Engineer: The target, a Sin domain-containing protein from Paenibacillus, presents helices on which greasy and aromatic side chains lie among glutamates. How does a binder cover such a surface when those charges prefer water?

The target sequence is: MIGKRIQKLRQKKRLSLSELASRAGVAKSYLSSIERNIQHNPSIEFLHKIAVVLSVDIHNLIREEGQCEVEYLEKEWVQLVREVRASGLSIDEVRSCLSQYNSHA

The starting design, a 92-residue minibinder, is: SLMMYIRILRRIRRLAKMYLKQGGKHRRRLIILPVLFELMRRKVKKEIEEEESENGEKKYSKKELKQLKKLAKKFKKDKKRLIKEMKELENQ

Folding the sequences together gives this model.
């Protein structure tokens, strides 16, 4: 997963495996093993060096961008619900307003 | 409190912006947000009415009451804006 992400970003920048390894200051064979998913647990320092060359945040290498956004939205939604309930709204008030709004009243 | 209503307004704005950006993927939640704007507007208006009532219970300073009145207007304007943006999304 992370190795394929690195490979895709590298290819998008039109860098050879050798060129990325050289610019990042990492062993070509180690980068190759990571991209081929032979090595599963690259060091944080390796990931940082790769992220600098690829001009991405290190978290983009570790996580898919869409998953982080979904997690953030869920947290924000849950907090909104808590705040609205803390404001003193009852379930009946919410249901009444929803019924009125759906009828375009 | 006044700060509670401000936090709620800001959070609804953030969620609306983010859900609109994702198109129709989160339609169920997106359609609830105008309802929440209206519910909070009604709560703020009720608090203003209670504060101005001759029954004598004071919860807010004069400055806070002025801010509550502005906040009720913001809830109303933001609701209208969101509904307009949602209709534009449907027409794409």
């Amino acid at each position: 997963m992370i190795g394929k992400r690195i490979q895709k970003l590298r290819q998008k920048k039109r860098l050879s495996l050798s060129e990325l390894a050289s610019r990042a200051g990492v062993a070509k064979s180690y980068l190759s093993s990571i991209e081929r998913n032979i090595q599963h647990n690259p060091s944080i320092e390796f990931l940082h060096k790769i992220a600098v060359v690829l001009s991405v945040d290190i978290h983009n290498l570790i996580r898919e961008e869409g998953q982080c956004e979904v997690e953030y939205l869920e947290k924000e939604w849950v907090q909104l619900v808590r705040e609205v309930r803390a404001s003193g709204l009852s379930i009946d008030e919410v249901r009444s307003c929803l019924s009125q709004y759906n009828s375009h009243a | 409190s006044l700060m509670m209503y401000i936090r709620i307004l800001r959070r609804i704005r953030r969620l609306a912006k983010m859900y609109l950006k994702q198109g129709g993927k989160h339609r169920r939640r997106l359609i609830i947000l105008p309802v929440l704007f209206e519910l909070m507007r009604r709560k703020v208006k009720k608090e203003i009415e209670e504060e101005e009532s001759e029954n004598g219970e004071k919860k807010y300073s004069k400055k806070e009451l002025k801010q509550l009145k502005k906040l009720a207007k913001k809830f109303k304007k933001d609701k209208k804006r969101l509904i307009k943006e949602m209709k534009e999304l449907e027409n794409q």

Analyst: Every structure and outcome here is computed, and none is measured. Each variant is made from the best design so far, the reference, and compared with it.

Engineer: Take M4Q, I32E, P34L and M40F. Binder Met4, Ile32, Pro34 and Met40 rest on target Ser87, Trp77, Tyr101 and Leu89, respectively.

Analyst: The variant ranks worse, so the start remains the reference. Gln4 hydrogen-bonds to the backbone of target Ala86, and Phe40 spreads over Val84, Ser87 and Leu89. However, binder Leu34 and Ile83 lose target Tyr101, although binder Lys79 gains a hydrogen bond to it. Lost packing, or charged Glu32 against Trp77, may outweigh the gains.

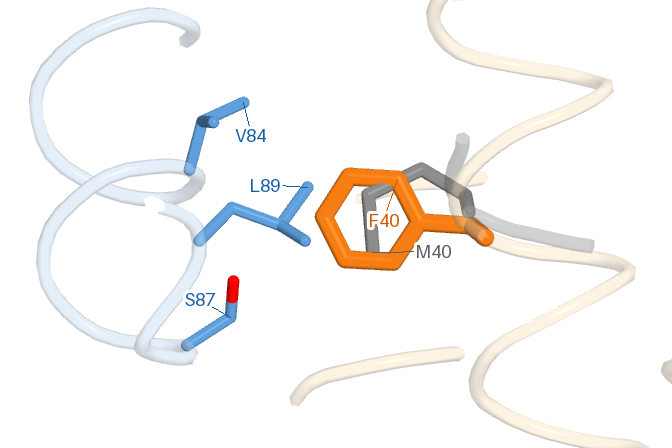
M40F is shown with target Val84, Ser87 and Leu89, with the old side chain gray, the new one orange and target residues blue. Only one of the repeated predictions is pictured each time, with dashes for its possible hydrogen bonds; the discussion ignores those that don't recur across predictions.

Engineer: What about I31K and I32T? In the binder's second helix, Ile31 grazes target Tyr101 and Ile32 lies against Trp77.

Analyst: It scores about level, and neither substitution is kept. Lys31 still grazes Tyr101 and Thr32 still meets Trp77, suggesting that neither position needs isoleucine.

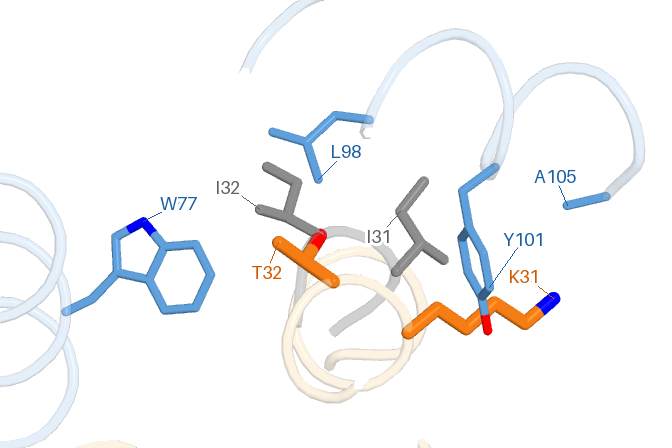
I32T and I31K appear with target Trp77, Leu98 and Tyr101.

Engineer: And M4H, I8K, Q22R and R42S? Met4 touches target Ser87, and Ile8 covers Glu83 and Val84. Binder Gln22 and Arg42 only skim the target.

Analyst: This is far less likely to bind, by the model, and is dropped. No reliable bound arrangement emerges. Putting the charge of Lys8 against nonpolar target Val84 is a plausible cause, though it is not isolated.

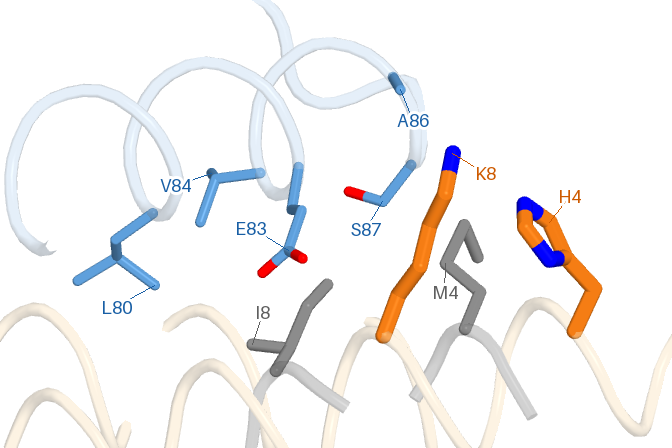
I8K and M4H are laid onto the reference pose beside target Glu83, Val84 and Ser87.

Engineer: Next come M4L, I32T, P34V and I83V. Met4 meets target Ser87, Ile32 meets Trp77, and binder Pro34 and Ile83 share target Tyr101.

Analyst: The set comes out ahead in the prediction and becomes the reference. Leu4 reaches target Glu83 and Ala86 as well as Ser87. Thr32 and Val34 keep their partners, while binder Val83 only brushes Tyr101. Broader packing by leucine may help, as may removing a helical proline, but the credit cannot be divided.

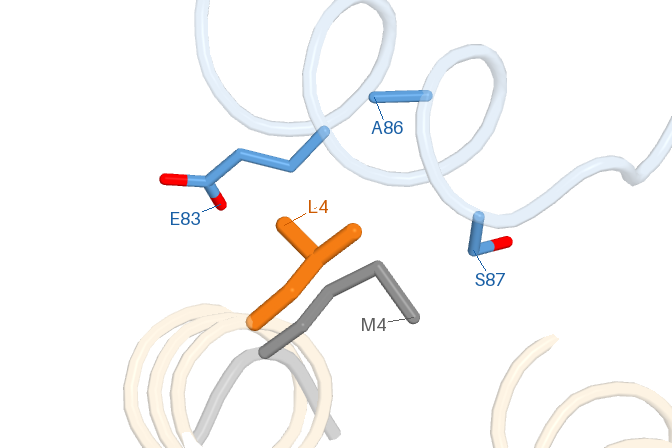
M4L is drawn with target Glu83, Ala86 and Ser87.

Engineer: How do R14E, T32D, L36H and L39A fare? Arg14 forms a salt bridge with target Glu76, and Thr32 touches Trp77. Leu36 covers target Leu80 and Val84, and Leu39 covers Val94 and Cys97.

Analyst: They score far below the reference, which stands, and yield no dependable pose. Glu14 probably repels Glu76, while polar histidine and small alanine would thin the hydrophobic face of the second helix.

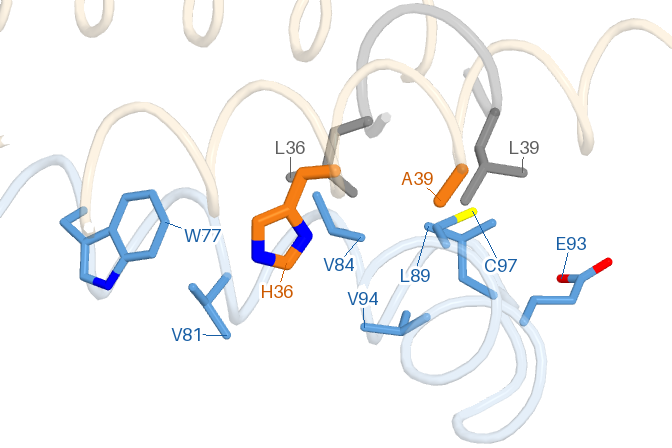
L36H and L39A appear with target Val84, Leu89, Val94 and Cys97.

Engineer: Consider I8N, L15Q, R29I and I31M. Ile8 lies on target Glu83 and Val84, Leu15 on Glu76, Trp77 and Leu80, Arg29 on Trp77, and Ile31 on Tyr101.

Analyst: That combination is computed to be strongly unfavorable and is discarded. The binder cannot be placed with confidence. Amides at positions 8 and 15 would likely give up water without finding good partners on these largely nonpolar patches.

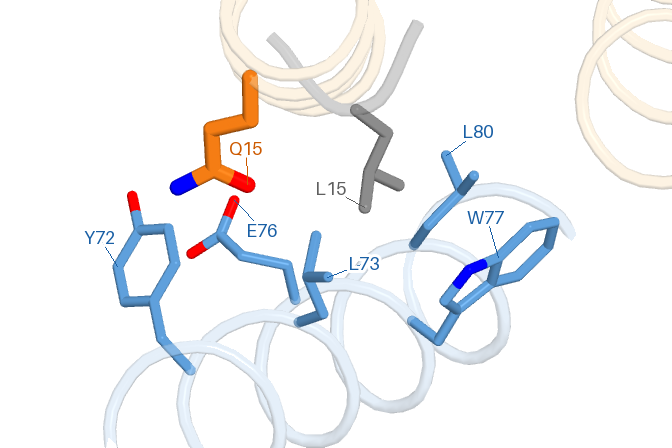
L15Q is overlaid on the reference pose near target Glu76, Trp77 and Leu80.

Engineer: What of Q22H, I31K, R41G and M86D? Gln22 hydrogen-bonds to target Glu69 and Ile31 leans on Tyr101. Binder Arg41 and Met86 have no lasting target contact.

Analyst: This variant ranks better and takes over as the reference. Asp86, in the binder's third helix, hydrogen-bonds to target Tyr101, and Lys31 lies against that tyrosine. His22 only brushes target Glu69 and Leu73, and Gly41 stays out of contact. The new hydrogen bond may contribute, but no variant tests it alone.

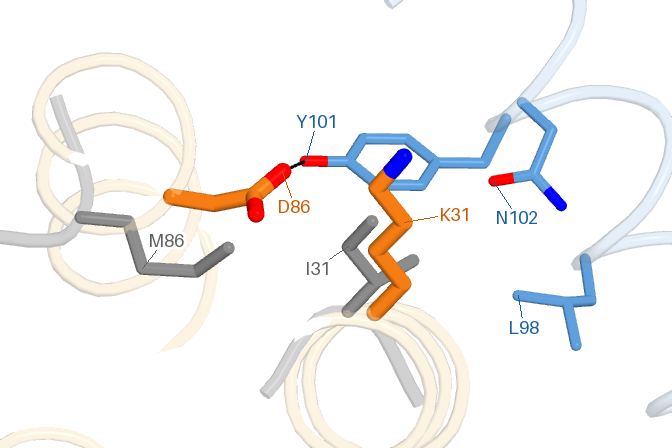
I31K and M86D are shown with target Leu98, Tyr101 and Asn102.

Engineer: Then R7A and H26Y? Arg7 has a salt bridge to target Glu83, while His26 has no steady partner.

Analyst: The pair scores above the reference, and both are carried forward. Ala7 gives up the bridge, and Tyr26 settles on target Leu73. Binder Asp86 also gains packing against Tyr101. The new ring plausibly extends the hydrophobic interface, and the lost bridge may be expendable because binder Arg11 also pairs with Glu83.

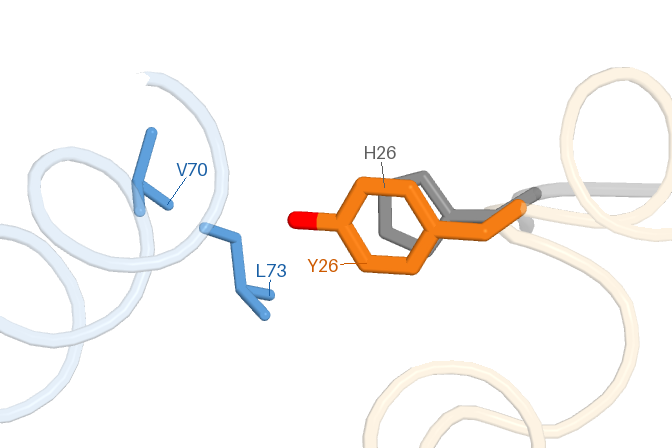
H26Y is drawn beside target Val70 and Leu73.

Engineer: Now take L4R, R14K, M18I and T32I. Leu4 touches target Glu83, Ala86 and Ser87, and Arg14 pairs with Glu76. Met18 spans target Glu69, Tyr72 and Leu73, and Thr32 meets Trp77.

Analyst: The ranking hardly moves, so the reference stays. Lys14 preserves the salt bridge. Arg4 loses target Glu83 and Ile18 loses Glu69, while Ile32 adds Leu98. These small shifts may cancel, or each may matter little.

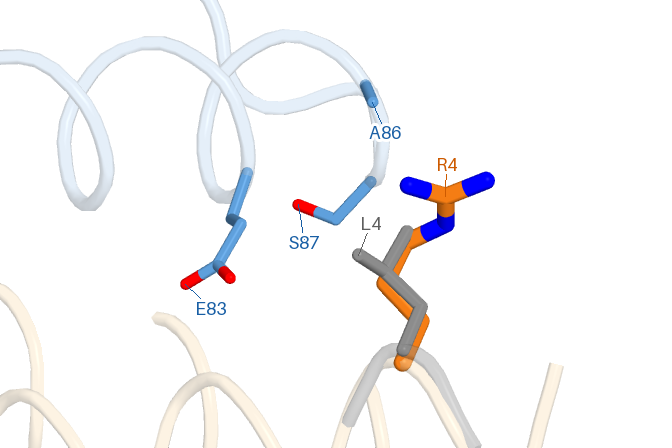
L4R appears with target Glu83, Ala86 and Ser87.

Engineer: What happens with L4F, L15P, Y19H and L33V? Leu4 sits by target Ala86 and Ser87, while binder Leu15, Tyr19 and Leu33 surround target Trp77.

Analyst: The variant falls far behind in the prediction, lacks a credible pose and is set aside. Proline probably disrupts the first helix, since it cannot donate a backbone hydrogen bond. Smaller side chains at 19 and 33 could also uncover the tryptophan.

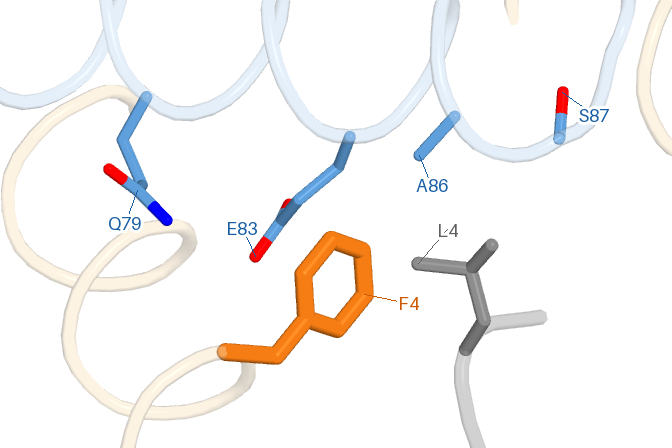
L4F is laid onto the reference pose beside target Gln79, Glu83, Ala86 and Ser87.

Engineer: And Y5T, A7M, R11A and R29T? Tyr5 and Ala7 skim target Ser87 and Glu83. Arg11 bridges to target Glu76 and Glu83 while lying along Gln79 and Leu80. Arg29 bridges to Glu74 and rests on Trp77.

Analyst: It ranks far worse, with no trustworthy placement, and the reference holds. Losing the arginines is the likeliest explanation, since each offers both a positive tip for glutamate and a hydrocarbon stem for packing.

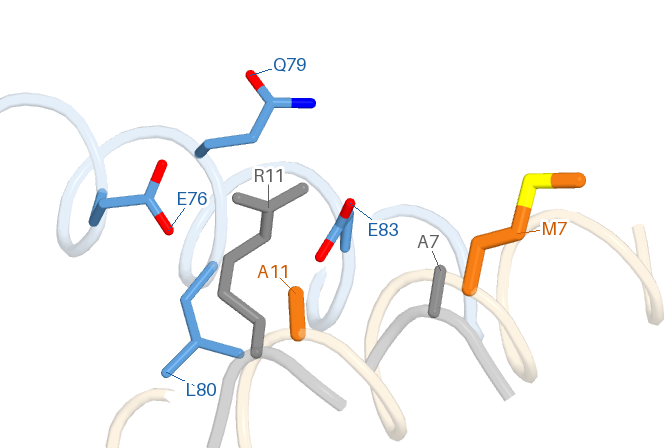
R11A and A7M are superimposed on the reference pose with target Glu76, Gln79, Leu80 and Glu83.

Engineer: How about I12F and L15E? Both old residues touch target Leu80, and Leu15 also meets Glu76 and Trp77.

Analyst: By the model, binding is far less likely, so neither is kept. Phe12 adds target Val84. Glu15 hydrogen-bonds to the Trp77 backbone but sits close to negatively charged Glu76, while binder Leu33 loses Trp77 and Leu36 loses Leu80. Repulsion and charge burial seem likely causes, though the bulk of Phe12 could contribute.

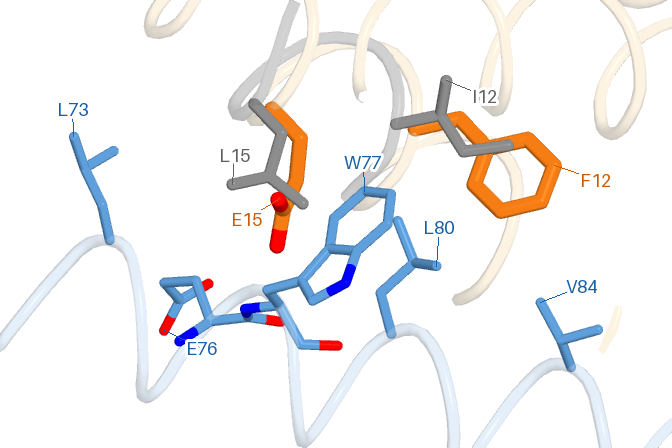
L15E and I12F are shown with target Glu76, Trp77, Leu80 and Val84.

Engineer: What do R13K and H22Q do? Arg13 has no steady target contact, and in the current reference His22 hydrogen-bonds to target Glu69.

Analyst: They are computed to be unfavorable and are left out. Gln22 keeps the hydrogen bond, and Lys13 remains uninvolved. Binder Val83 and Asp86 lose packing on target Tyr101, but contacts at the substituted positions don't explain the result.

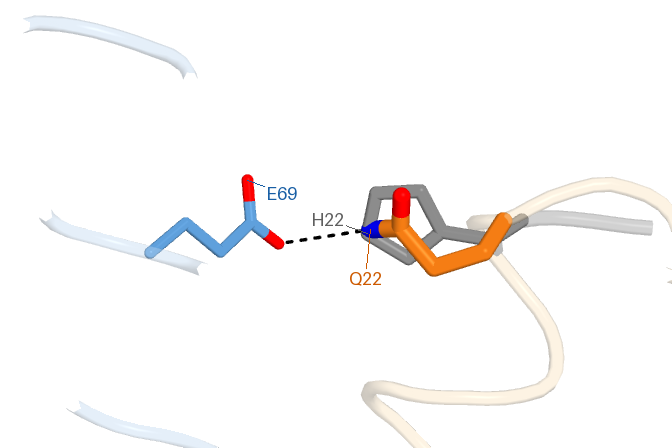
H22Q is drawn with target Glu69.

Engineer: Consider L4Y, H22Y, L33Q and V35Y. Leu4 lies by target Glu83, Ala86 and Ser87, and His22 bonds to Glu69. Leu33 meets target Trp77, and Val35 nestles among Val94, Cys97 and Leu98.

Analyst: This scores far below the reference and is not adopted. With no convincing pose, I can only infer that tyrosine crowds the space valine fills, or that glutamine covers Trp77 poorly.

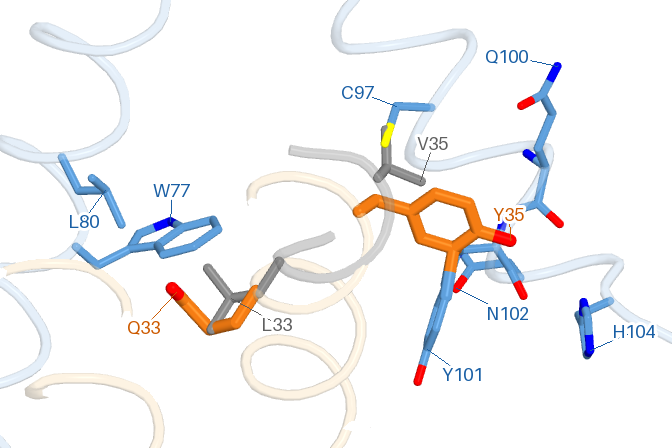
V35Y and L33Q appear with target Trp77, Leu80, Cys97 and Tyr101.

Engineer: And R29E, K31N, V35D and L39F? Arg29 engages target Glu74 and Trp77, and Lys31 engages Tyr101 and Asn102. Val35 and Leu39 together cover target Leu89, Glu93, Val94, Cys97 and Leu98.

Analyst: The prediction puts it far behind, leaving the reference unchanged. Glu29 loses the salt bridge, Asn31 has no steady contact, and Asp35 and Phe39 retain only target Cys97. Added acids probably suit neither the surroundings of Glu74 nor the hydrophobic patch.

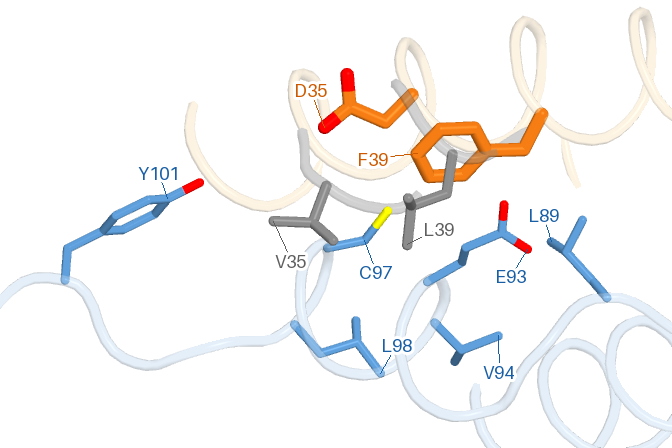
L39F and V35D are shown with target Leu89, Val94, Cys97 and Leu98.

Engineer: What about L4Q and T32I? Leu4 contacts target Glu83, Ala86 and Ser87, and Thr32 contacts Trp77.

Analyst: The variant ranks about the same and is not carried forward. Gln4 merely grazes target Ala86, while Ile32 keeps Trp77 and adds Leu98. Either the changes offset each other or both positions are tolerant.

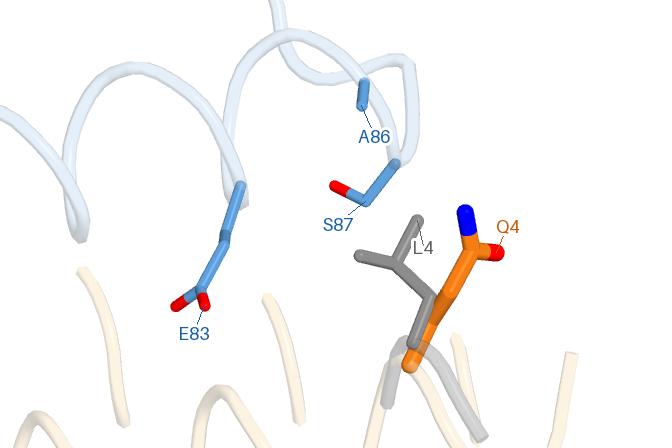
L4Q is drawn with target Glu83, Ala86 and Ser87.

Engineer: Which design is best overall?

Analyst: The one combining M4L, R7A, Q22H, H26Y, I31K, I32T, P34V, R41G, I83V and M86D. It ranks far better than the start, and its interface is predicted with confidence.

Its sequence is: SLMLYIAILRRIRRLAKMYLKHGGKYRRRLKTLVVLFELMGRKVKKEIEEEESENGEKKYSKKELKQLKKLAKKFKKDKKRLVKEDKELENQ

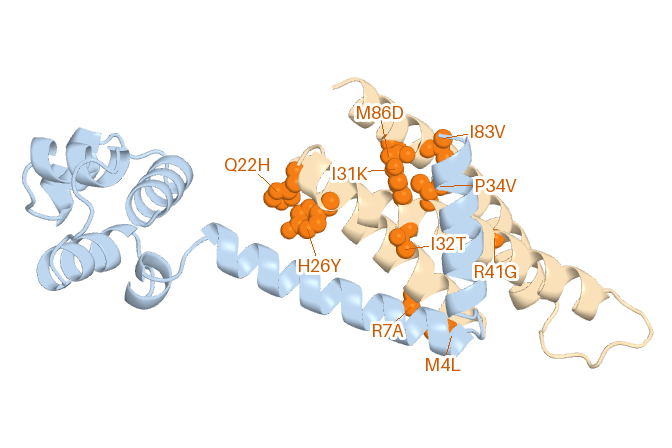
The final complex shows the target in pale blue and the binder in pale orange, with side chains that differ from the start as orange spheres.

Engineer: So what does this target want from a binder?

Analyst: The predictions favor a hydrophobic center edged with positive charge, though grouped substitutions leave individual roles inferred. Aliphatic binder residues at 8, 12, 15, 33 and 36, together with Tyr19, cover target Trp77, Leu80 and Val84. Binder Val35 and Leu39 fit the patch around target Val94 and Cys97. Arg11, Arg29 and an arginine or lysine at 14 meet the target's glutamates.

At the edges, the favored design puts an aromatic ring at 26 against target Leu73 and a hydrogen-bond acceptor at 86 beside Tyr101. Binder positions 4 and 32 appear more forgiving. The predictions argue against polar or charged residues in the hydrophobic center, acids facing glutamates, proline within the first helix, and bulky rings at 35 or 39.